Refining a nanobody against a nuclear transport factor 2 family protein

A tryptophan is the landmark of this binding site. It lies on a strand of the target, a nuclear transport factor 2 family protein from Sphingomonadaceae, among hydrophobic side chains bordered by charged ones. Predicted structures, and the interface scores computed from them, supply every verdict on binding here, and nothing has been measured.

The target sequence, possibly a single domain, is: MSEDHILDRFFNSMQGCRTDIVRECLTEDAIVWHSFDRVAMTPDDVVKSWEAIAARYTETSVTDIRRQTTPTGFVQQHLFVVRAGDGPRKAWPVCVVVQIADGRIARLDEYIDLSGGFEPAEGDLVTPGL

The starting nanobody is: DVQLQASGGGSVQAGGSLRLSCVASQNIFRLEANGWYRQVPGSQRERVALINIMYTIYAGSVEGRFTISRDNAKNSIYLQMNNLKPEDSAVYYCRAVRSDEYWGQGTQVTVSS

In silico complex, binder last:
């Protein structure tokens, strides 16, 4: 499947709000940044955001993963998918630029246009390798 | 041109409450990242609260006391501030981010002990 467990471990922790895993995946002084608000988030801020996501959505996933290794980490494109209860799914295309230190995420810059969310069709949720 | 008008500041004693309002001249708060920031003279601007379509987060110093909310029909965001402390005294600015970044003019909050 994936040679890079750290990003899968990190993003998969949103489902079920595994905040202990979030903290294990991030260095103590890590910064997570999003293009939509241009805010540098600490690990504590990330934990809070995932708690807020879990309070709002019953399903979260990252699909259609395309990942490339860089000299200092990874670049990953994916589809971020959410669902609240029995409602329709909503998805956003995402690109993250990630820096790794000591096997953990030291910096993650997420490029996402929040206004670009859409209701995905069945074929839009294709798992990589298909 | 988009304009943000902040209001609702004032003077209160410690333990009191205030509600800040920020009205946009256009429907800008919908689906975008919005927030409240505060600044004490001589210090950098501090993020107080952030709201977007995915989540809401607060500065640790205000969590449990402040609540950000949005009313898209009125093109407004709000900050309900309860159990105010003297260290909450600052000028409060609303912010909206879409393609550009927009700031309100600020509203003063003064909390006396």
């Amino acid at each position: 499947m994936s040679e890079d467990h750290i990003l899968d471990r990190f993003f998969n922790s949103m489902q079920g709000c595994r905040t202990d895993i979030v903290r294990e995946c991030l260095t103590e002084d890590a910064i997570v940044w999003h293009s939509f608000d241009r805010v540098a988030m600490t690990p504590d801020d990330v934990v809070k955001s995932w708690e807020a996501i879990a309070a709002r959505y019953t399903e979260t996933s990252v699909t259609d993963i395309r990942r490339q290794t860089t000299p200092t980490g990874f670049v990953q494109q994916h589809l971020f998918v959410v669902r609240a209860g029995d409602g329709p799914r909503k998805a956003w295309p995402v690109c993250v630029v990630v820096q790794i230190a000591d096997g953990r995420i030291a910096r993650l810059d997420e490029y996402i246009d929040l206004s670009g969310g859409f209701e995905p069709a069945e074929g839009d949720l294709v798992t990589p390798g298909l | 041109d988009v304009q943000l008008q902040a209001s609702g500041g004032g003077s209160v004693q410690a333990g009191g409450s205030l509600r800040l309002s920020c009205v946009a001249s256009q429907n800008i708060f919908r689906l975008e990242a919005n927030g409240w920031y505060r600044q004490v003279p001589g210090s950098q601007r501090e993020r107080v609260a952030l709201i977007n379509i995915m989540y809401t987060i607060y500065a640790g110093s205000v969590e449990g006391r402040f609540t950000i909310s949005r009313d898209n029909a009125k093109n407004s965001i709000y900050l309900q501030m309860n159990n105010l402390k003297p260290e909450d005294s600052a000028v409060y600015y609303c912010r909206a981010v879409r393609s550009d970044e927009y700031w309100g003019q600020g509203t003063q909050v003064t909390v006396s002990s």

Residues are numbered sequentially along each chain, without an antibody numbering scheme. The nanobody's CDR2 loop lies against the target's W92, F80 and L114 and along the helix that carries K48 to R56, while CDR1 and CDR3 meet the loop holding target F36 and D37. Substitutions always refer to the binder. Each variant is built on, and compared with, the baseline, meaning the best design so far.

We begin with I53V in CDR2, where the isoleucine rests against target L114 and forms a backbone hydrogen bond with target R56. Predicted affinity is essentially unchanged, so the baseline stays. Valine preserves both contacts and adds W92, and the isoleucine's extra carbon seems to contribute little.

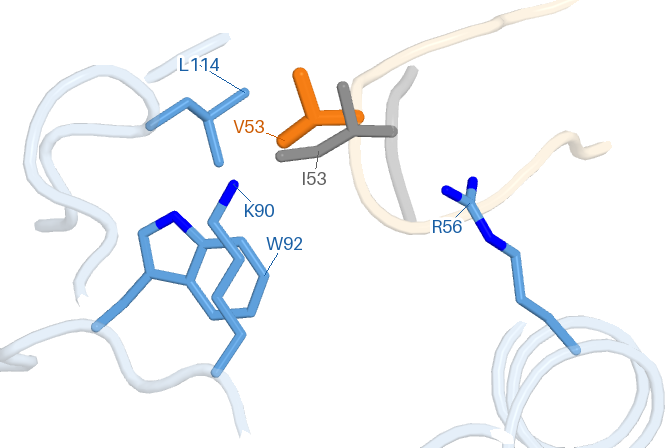
I53V near target R56, K90, W92 and L114, with the old side chain in gray, the new one in orange and target residues in blue. Here and below, any dashes link polar atoms that lie close in one sampled model; a bond that most other predictions lack is treated as absent in the text.

L31I/I53L/Y55F/R95A spans all three CDRs. Besides I53, it replaces L31, which grazes target L114, Y55, which lies against target F36, S49 and I53, and R95, which hydrogen bonds to the backbone of target D37. The variant is a poorer predicted binder and is dropped. No reliable binding mode emerges. Losing the arginine's bond may matter, but the four changes cannot be separated.

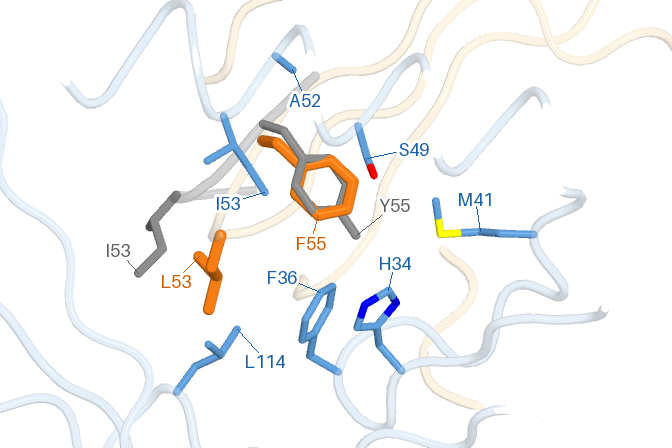
Y55F and I53L near target F36, M41, S49, I53 and L114.

E32Q swaps an acid for its amide at a CDR1 position that only brushes target S115. The modelled interface improves, and this becomes the baseline. Q32 has no persistent contact, though a backbone hydrogen bond appears between binder S99 and target R38. Its contacts do not explain the gain, but shedding a negative charge may help on a surface that includes the target's D37 and D113.

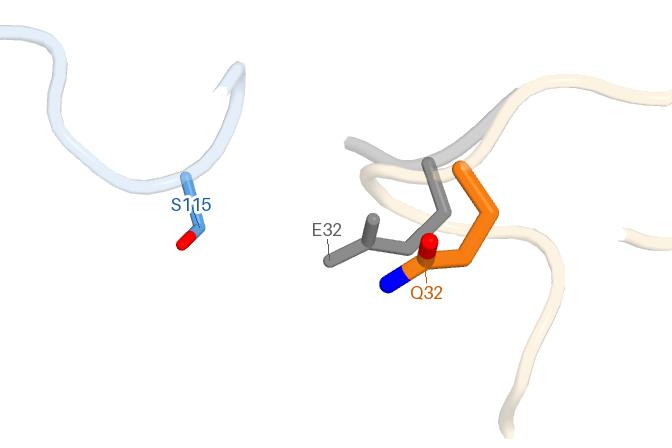
E32Q beside target S115.

In L50P/N52Q/Y55F/D100V, the outgoing L50 lightly contacts target D37 and V39, N52 leans on L114, Y55 now lies along the target helix at S49, A52 and I53, and D100 in CDR3 skims R38. Predicted affinity is much lower, and the baseline stands. The complex cannot be modelled with confidence. Proline is one suspect, since it removes a backbone hydrogen bond donor and could distort the start of CDR2.

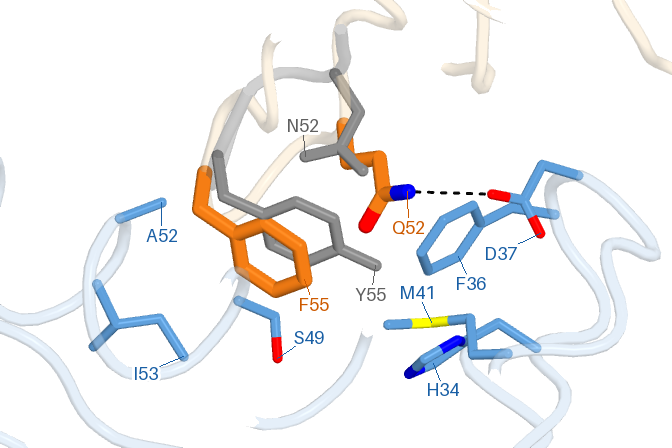
Y55F and N52Q near target F36, D37, M41, S49 and I53.

L50N/N52Y/I53M/A59Q stays within CDR2, replacing L50 beside target V39, N52 and I53 against L114, and A59 at the edge of K48. The modelled interface deteriorates sharply, so none is kept. With no dependable placement to inspect, we can only guess that a polar residue at 50 or the added bulk at 52 fits badly.

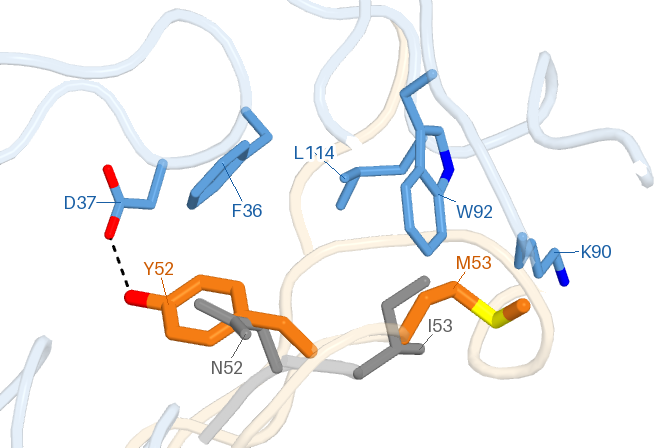
I53M and N52Y near target F36, D37, K90, W92 and L114.

L50N/S99F/D100V combines the same change at L50 with two in CDR3, where S99 has its backbone hydrogen bond with target R38 and D100 sits at that residue's fringe. The set is predicted to destabilize the complex severely and is discarded. The binder's position is again uncertain. Greasy side chains may be poor neighbours for an arginine, although L50N could equally be responsible.

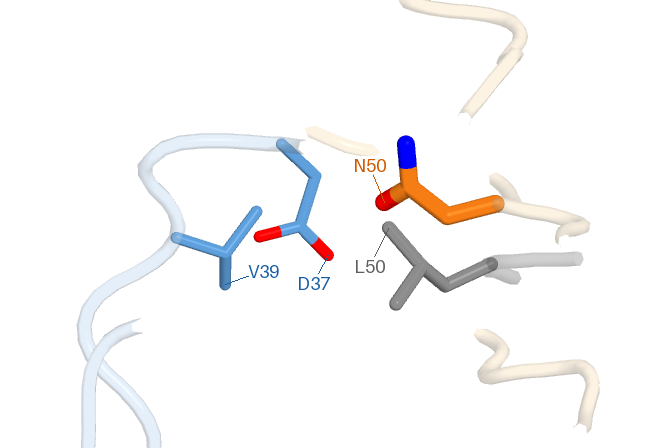
L50N next to target D37 and V39.

L50F alone puts an aromatic ring in place of the leucine that grazes target D37 and V39. It is a far poorer predicted binder, leaving the baseline in place. No convincing complex forms, and this time a single substitution is responsible. The space probably cannot take a rigid ring, which shows that a residue with slight contacts is not necessarily free to change.

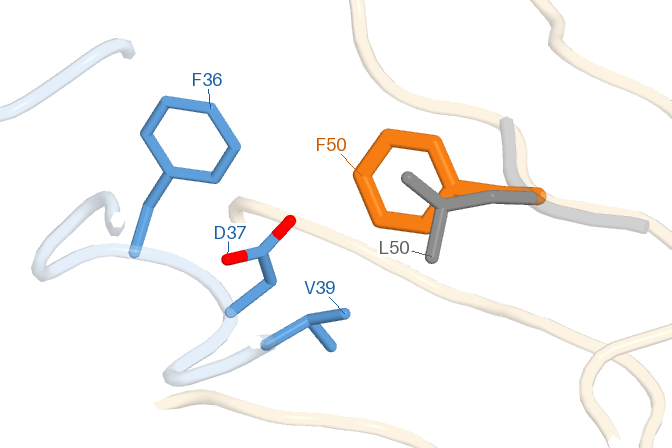
L50F near target F36, D37 and V39.

A33D/M54S/A59D/R95H alters A33, which rests on target F36 and D37, and M54, which nestles among F80, W92 and L114, along with A59 near K48 and R95 at the D37 backbone. Predicted affinity falls steeply, and the variant is set aside. It has no trustworthy bound arrangement. Plausible causes include an acid facing D37, a serine too small and polar for the hydrophobic cluster, and the loss of the arginine.

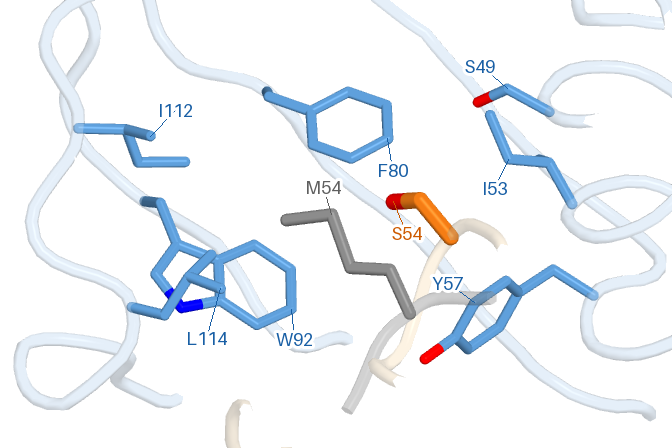
M54S among target I53, Y57, F80, W92, I112 and L114.

R95K keeps the positive charge of the CDR3 residue that hydrogen bonds to the backbone of target D37. The modelled interface deteriorates, so arginine stays. The lysine variant yields no reliable binding mode. Charge alone is evidently insufficient, and the reach and hydrogen bonding geometry of the guanidinium group may be what counts, consistent with the earlier variants carrying alanine or histidine here.

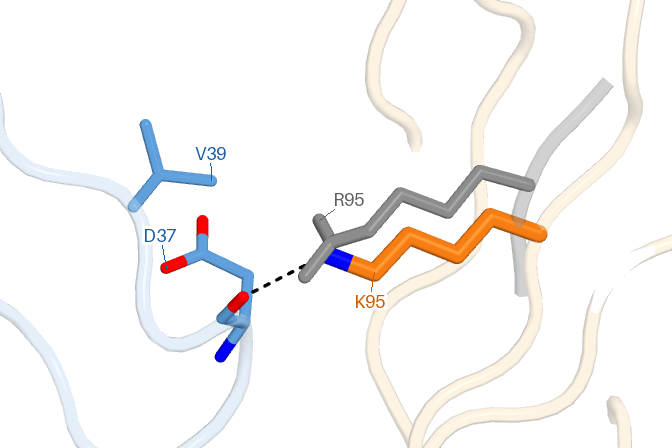
R95K near target D37 and V39.

M54L/Y55F/I57L changes three CDR2 residues: M54 against target F80, W92 and L114, Y55 along target S49, A52 and I53, and I57 against K48 and S49. This is a much better predicted binder and takes over as the baseline. L54 keeps the methionine's partners and adds target I53, F55 contacts target F36, M41, S49 and I53, and L57 lies on M41, D45 and K48. Binder I53 gains a backbone hydrogen bond with target Y57, while binder Y58 loses one with K48, and R95 sits close to the like-charged R38. Snugger hydrophobic packing is the likely reason, though no single substitution can claim it. Y55F also appeared in two rejected variants, a reminder that a group's result says little about each member.

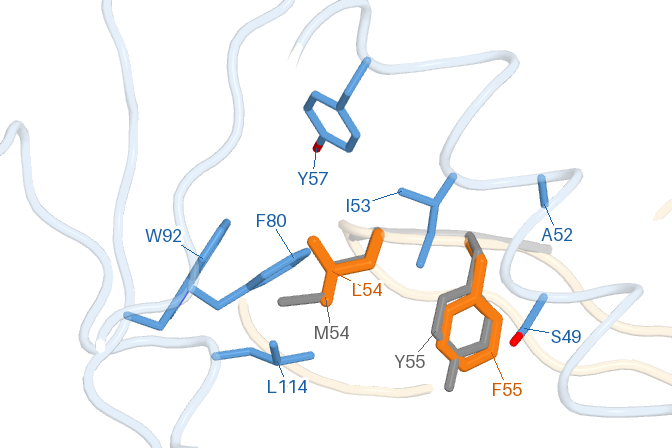
M54L and Y55F near target S49, I53, Y57, F80, W92 and L114.

A33Y greatly enlarges the CDR1 side chain that rests on target F36 and D37. Predicted affinity is far lower, and the baseline is retained. Tyrosine touches the same partners, but binder L50 loses its packing with target V39, and binder V97 with D37. The ring probably props the two surfaces apart.

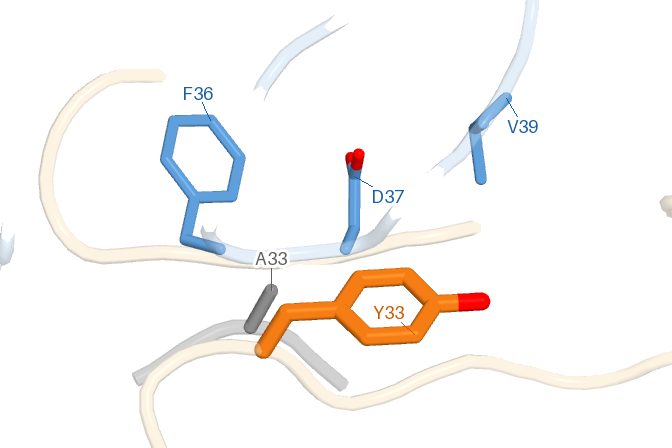
A33Y against target F36, D37 and V39.

R30D/A33S reverses the charge of CDR1 residue R30, which has no lasting target contact, and adds a hydroxyl to A33 beside F36 and D37. The pair is predicted to stabilize the complex and is carried forward. S33 keeps the packing and hydrogen bonds to D37, while D30 remains out of contact. Binder Q32 now meets F36 and bonds to the backbone of L114, binder I53 reaches K90, and N52 leaves F36. A small hydrogen bond donor plausibly suits the aspartate, but R30D may share the credit.

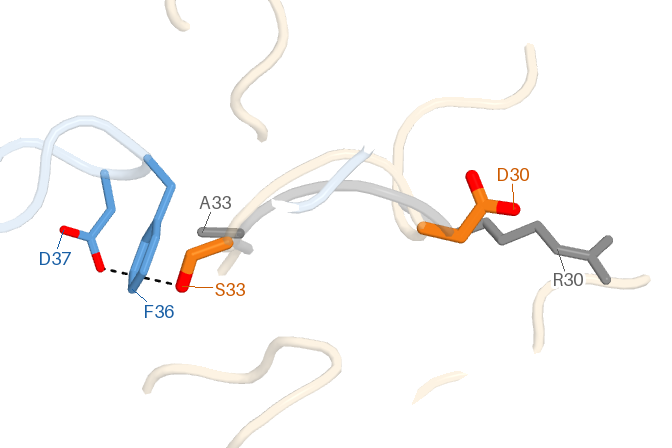
A33S and R30D, with target F36 and D37.

S33A/L50I/I53D/Y58F replaces S33, bonded to target D37, L50, now resting on V39, I53, packed against K90, W92 and L114, and Y58, at the margin of K48. The result is a poorer predicted binder, and the baseline holds. I50 and F58 keep their predecessors' contacts, but A33 cannot bond to D37. D53 retains the backbone bonds with target R56 and Y57 and forms a salt bridge with K90, yet gives up the packing. The new ion pair apparently does not repay those losses.

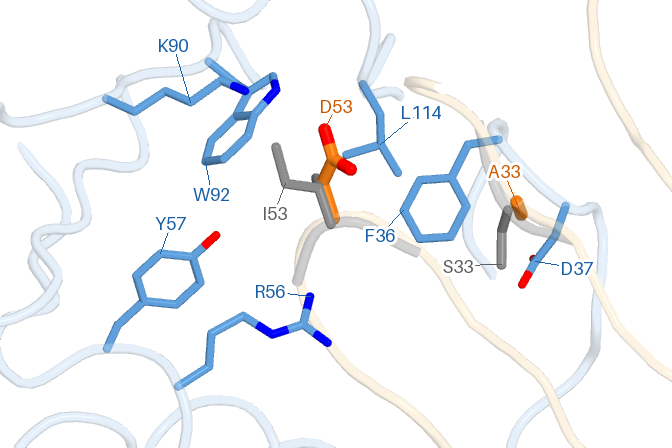
I53D and S33A near target F36, D37, K90, W92 and L114.

With S33E/I53T/L57Q, the residues exchanged are S33 at target F36 and D37, I53 at K90, W92 and L114, and L57 at M41, D45 and K48. The modelled interface deteriorates greatly, and the variant is abandoned. No credible complex is found. Glutamate at 33 would bring both bulk and like charge up to D37, and the other two changes make packing residues more polar, so any could contribute.

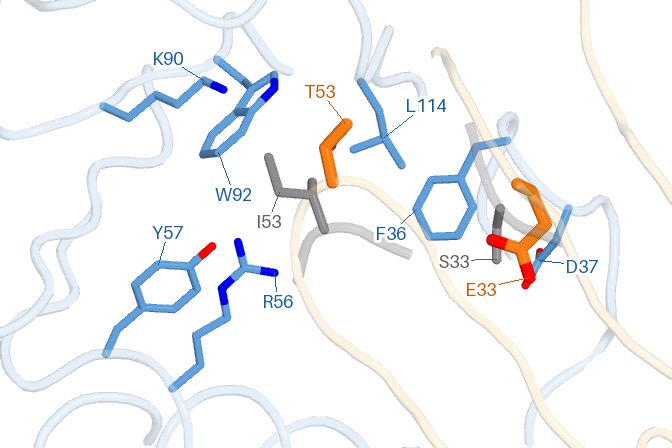
I53T and S33E near target F36, D37, K90, W92 and L114.

Q32I/I53Y/T56I/L57V removes Q32, which by now lies on target F36 and hydrogen bonds to D113 and the L114 backbone. It also changes I53 beside W92, T56, which skims target A52, and L57 beside M41. Predicted affinity drops heavily, so the baseline is unchanged. The binding mode is too uncertain to assign blame, though isoleucine cannot make glutamine's side-chain hydrogen bonds and tyrosine may crowd position 53.

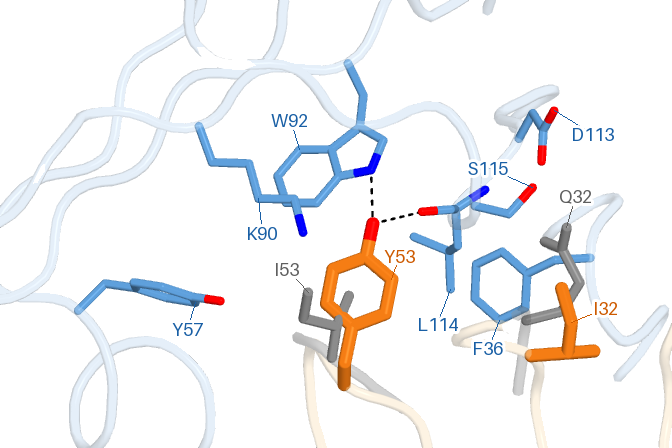
I53Y and Q32I near target F36, K90, W92, D113 and L114.

F29D/L31F/I53E/T56D pairs two CDR1 changes with two in CDR2. F29 has no regular target contact, L31 packs and shares a backbone hydrogen bond with target S115, I53 lies on K90, W92 and L114, and T56 is just within reach of target A52. Predicted affinity is higher, giving a new baseline. E53 forms a salt bridge with K90 while still packing on K90 and W92 and keeping its backbone bonds, and D56 forms a salt bridge with target R56. Binder N52 gains F36 and a backbone bond with target R56, and Q32 packs on L114. Neither D29 nor F31 holds a contact, and S33 loses F36 and its bond to D37. Matching the target's basic residues is the likely benefit, with glutamate's extra length perhaps preserving packing that aspartate could not, although neither acid is tested alone.

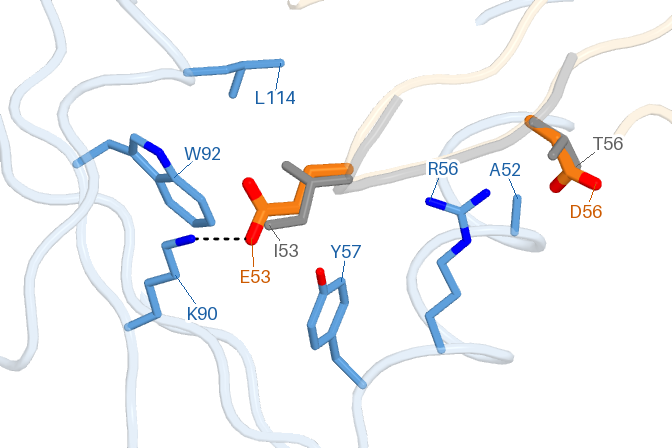
I53E and T56D near target A52, R56, Y57, K90, W92 and L114.

I28V/D29N makes two conservative changes at CDR1 positions with no persistent hold on the target. Predicted affinity stays about level, and the baseline is kept. The new residues also remain out of contact, as fits their distance from the site. Elsewhere, binder L54 picks up target Y57 and S33 slips off D37.

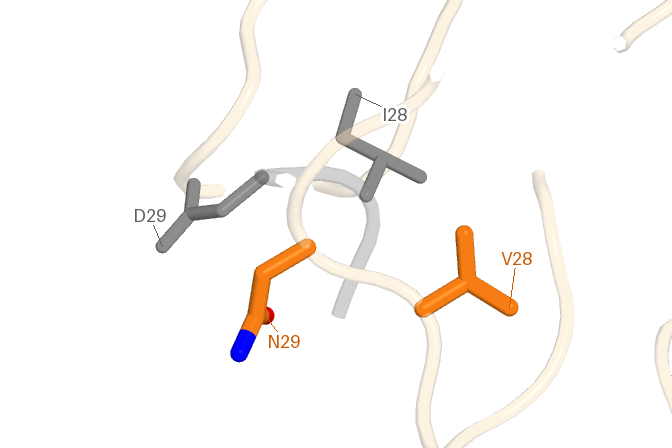
I28V and D29N, with no target residue close enough to be drawn.

The best design therefore carries F29D/R30D/L31F/E32Q/A33S/I53E/M54L/Y55F/T56D/I57L. Its interface is modelled with confidence, and it is a far better predicted binder than the starting nanobody.

Its sequence is: DVQLQASGGGSVQAGGSLRLSCVASQNIDDFQSNGWYRQVPGSQRERVALINELFDLYAGSVEGRFTISRDNAKNSIYLQMNNLKPEDSAVYYCRAVRSDEYWGQGTQVTVSS

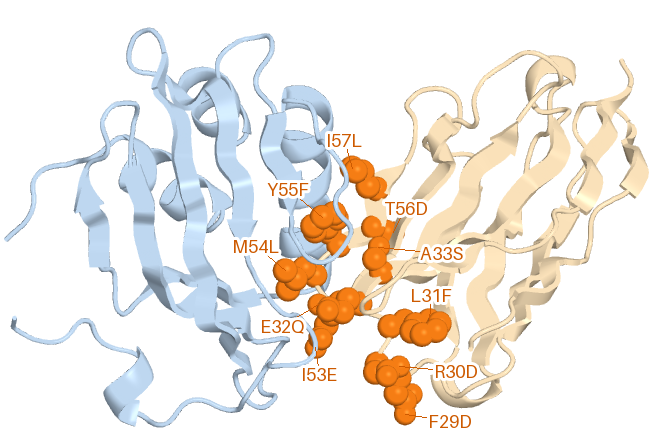
The whole final complex, with the target in pale blue, the binder in pale orange and side chains that differ from the start as orange spheres.

For this target, the predictions favor a hydrophobic CDR2 core with charged partners around it. Leucine at binder position 54 packs against target F80, W92 and L114, phenylalanine at 55 covers target H34, F36, M41, S49 and I53, and leucine at 57 lies by M41. At the rim, glutamate at 53 and aspartate at 56 pair with target K90 and R56, while framework R47 and E63 pair with target D45 and K48. The CDR2 substitutions are supported as groups rather than individually.

Around the target's F36 and D37, the predictions favor glutamine at binder position 32, which also reaches D113 and L114, a small residue at 33, leucine at 50, asparagine at 52 and arginine at 95. The clearest things to avoid are tyrosine at 33, phenylalanine at 50 and even the conservative lysine at 95. Acids at 33, and polar replacements for the core residues at 54 and 57, also look unfavorable, though that evidence comes only from combined substitutions.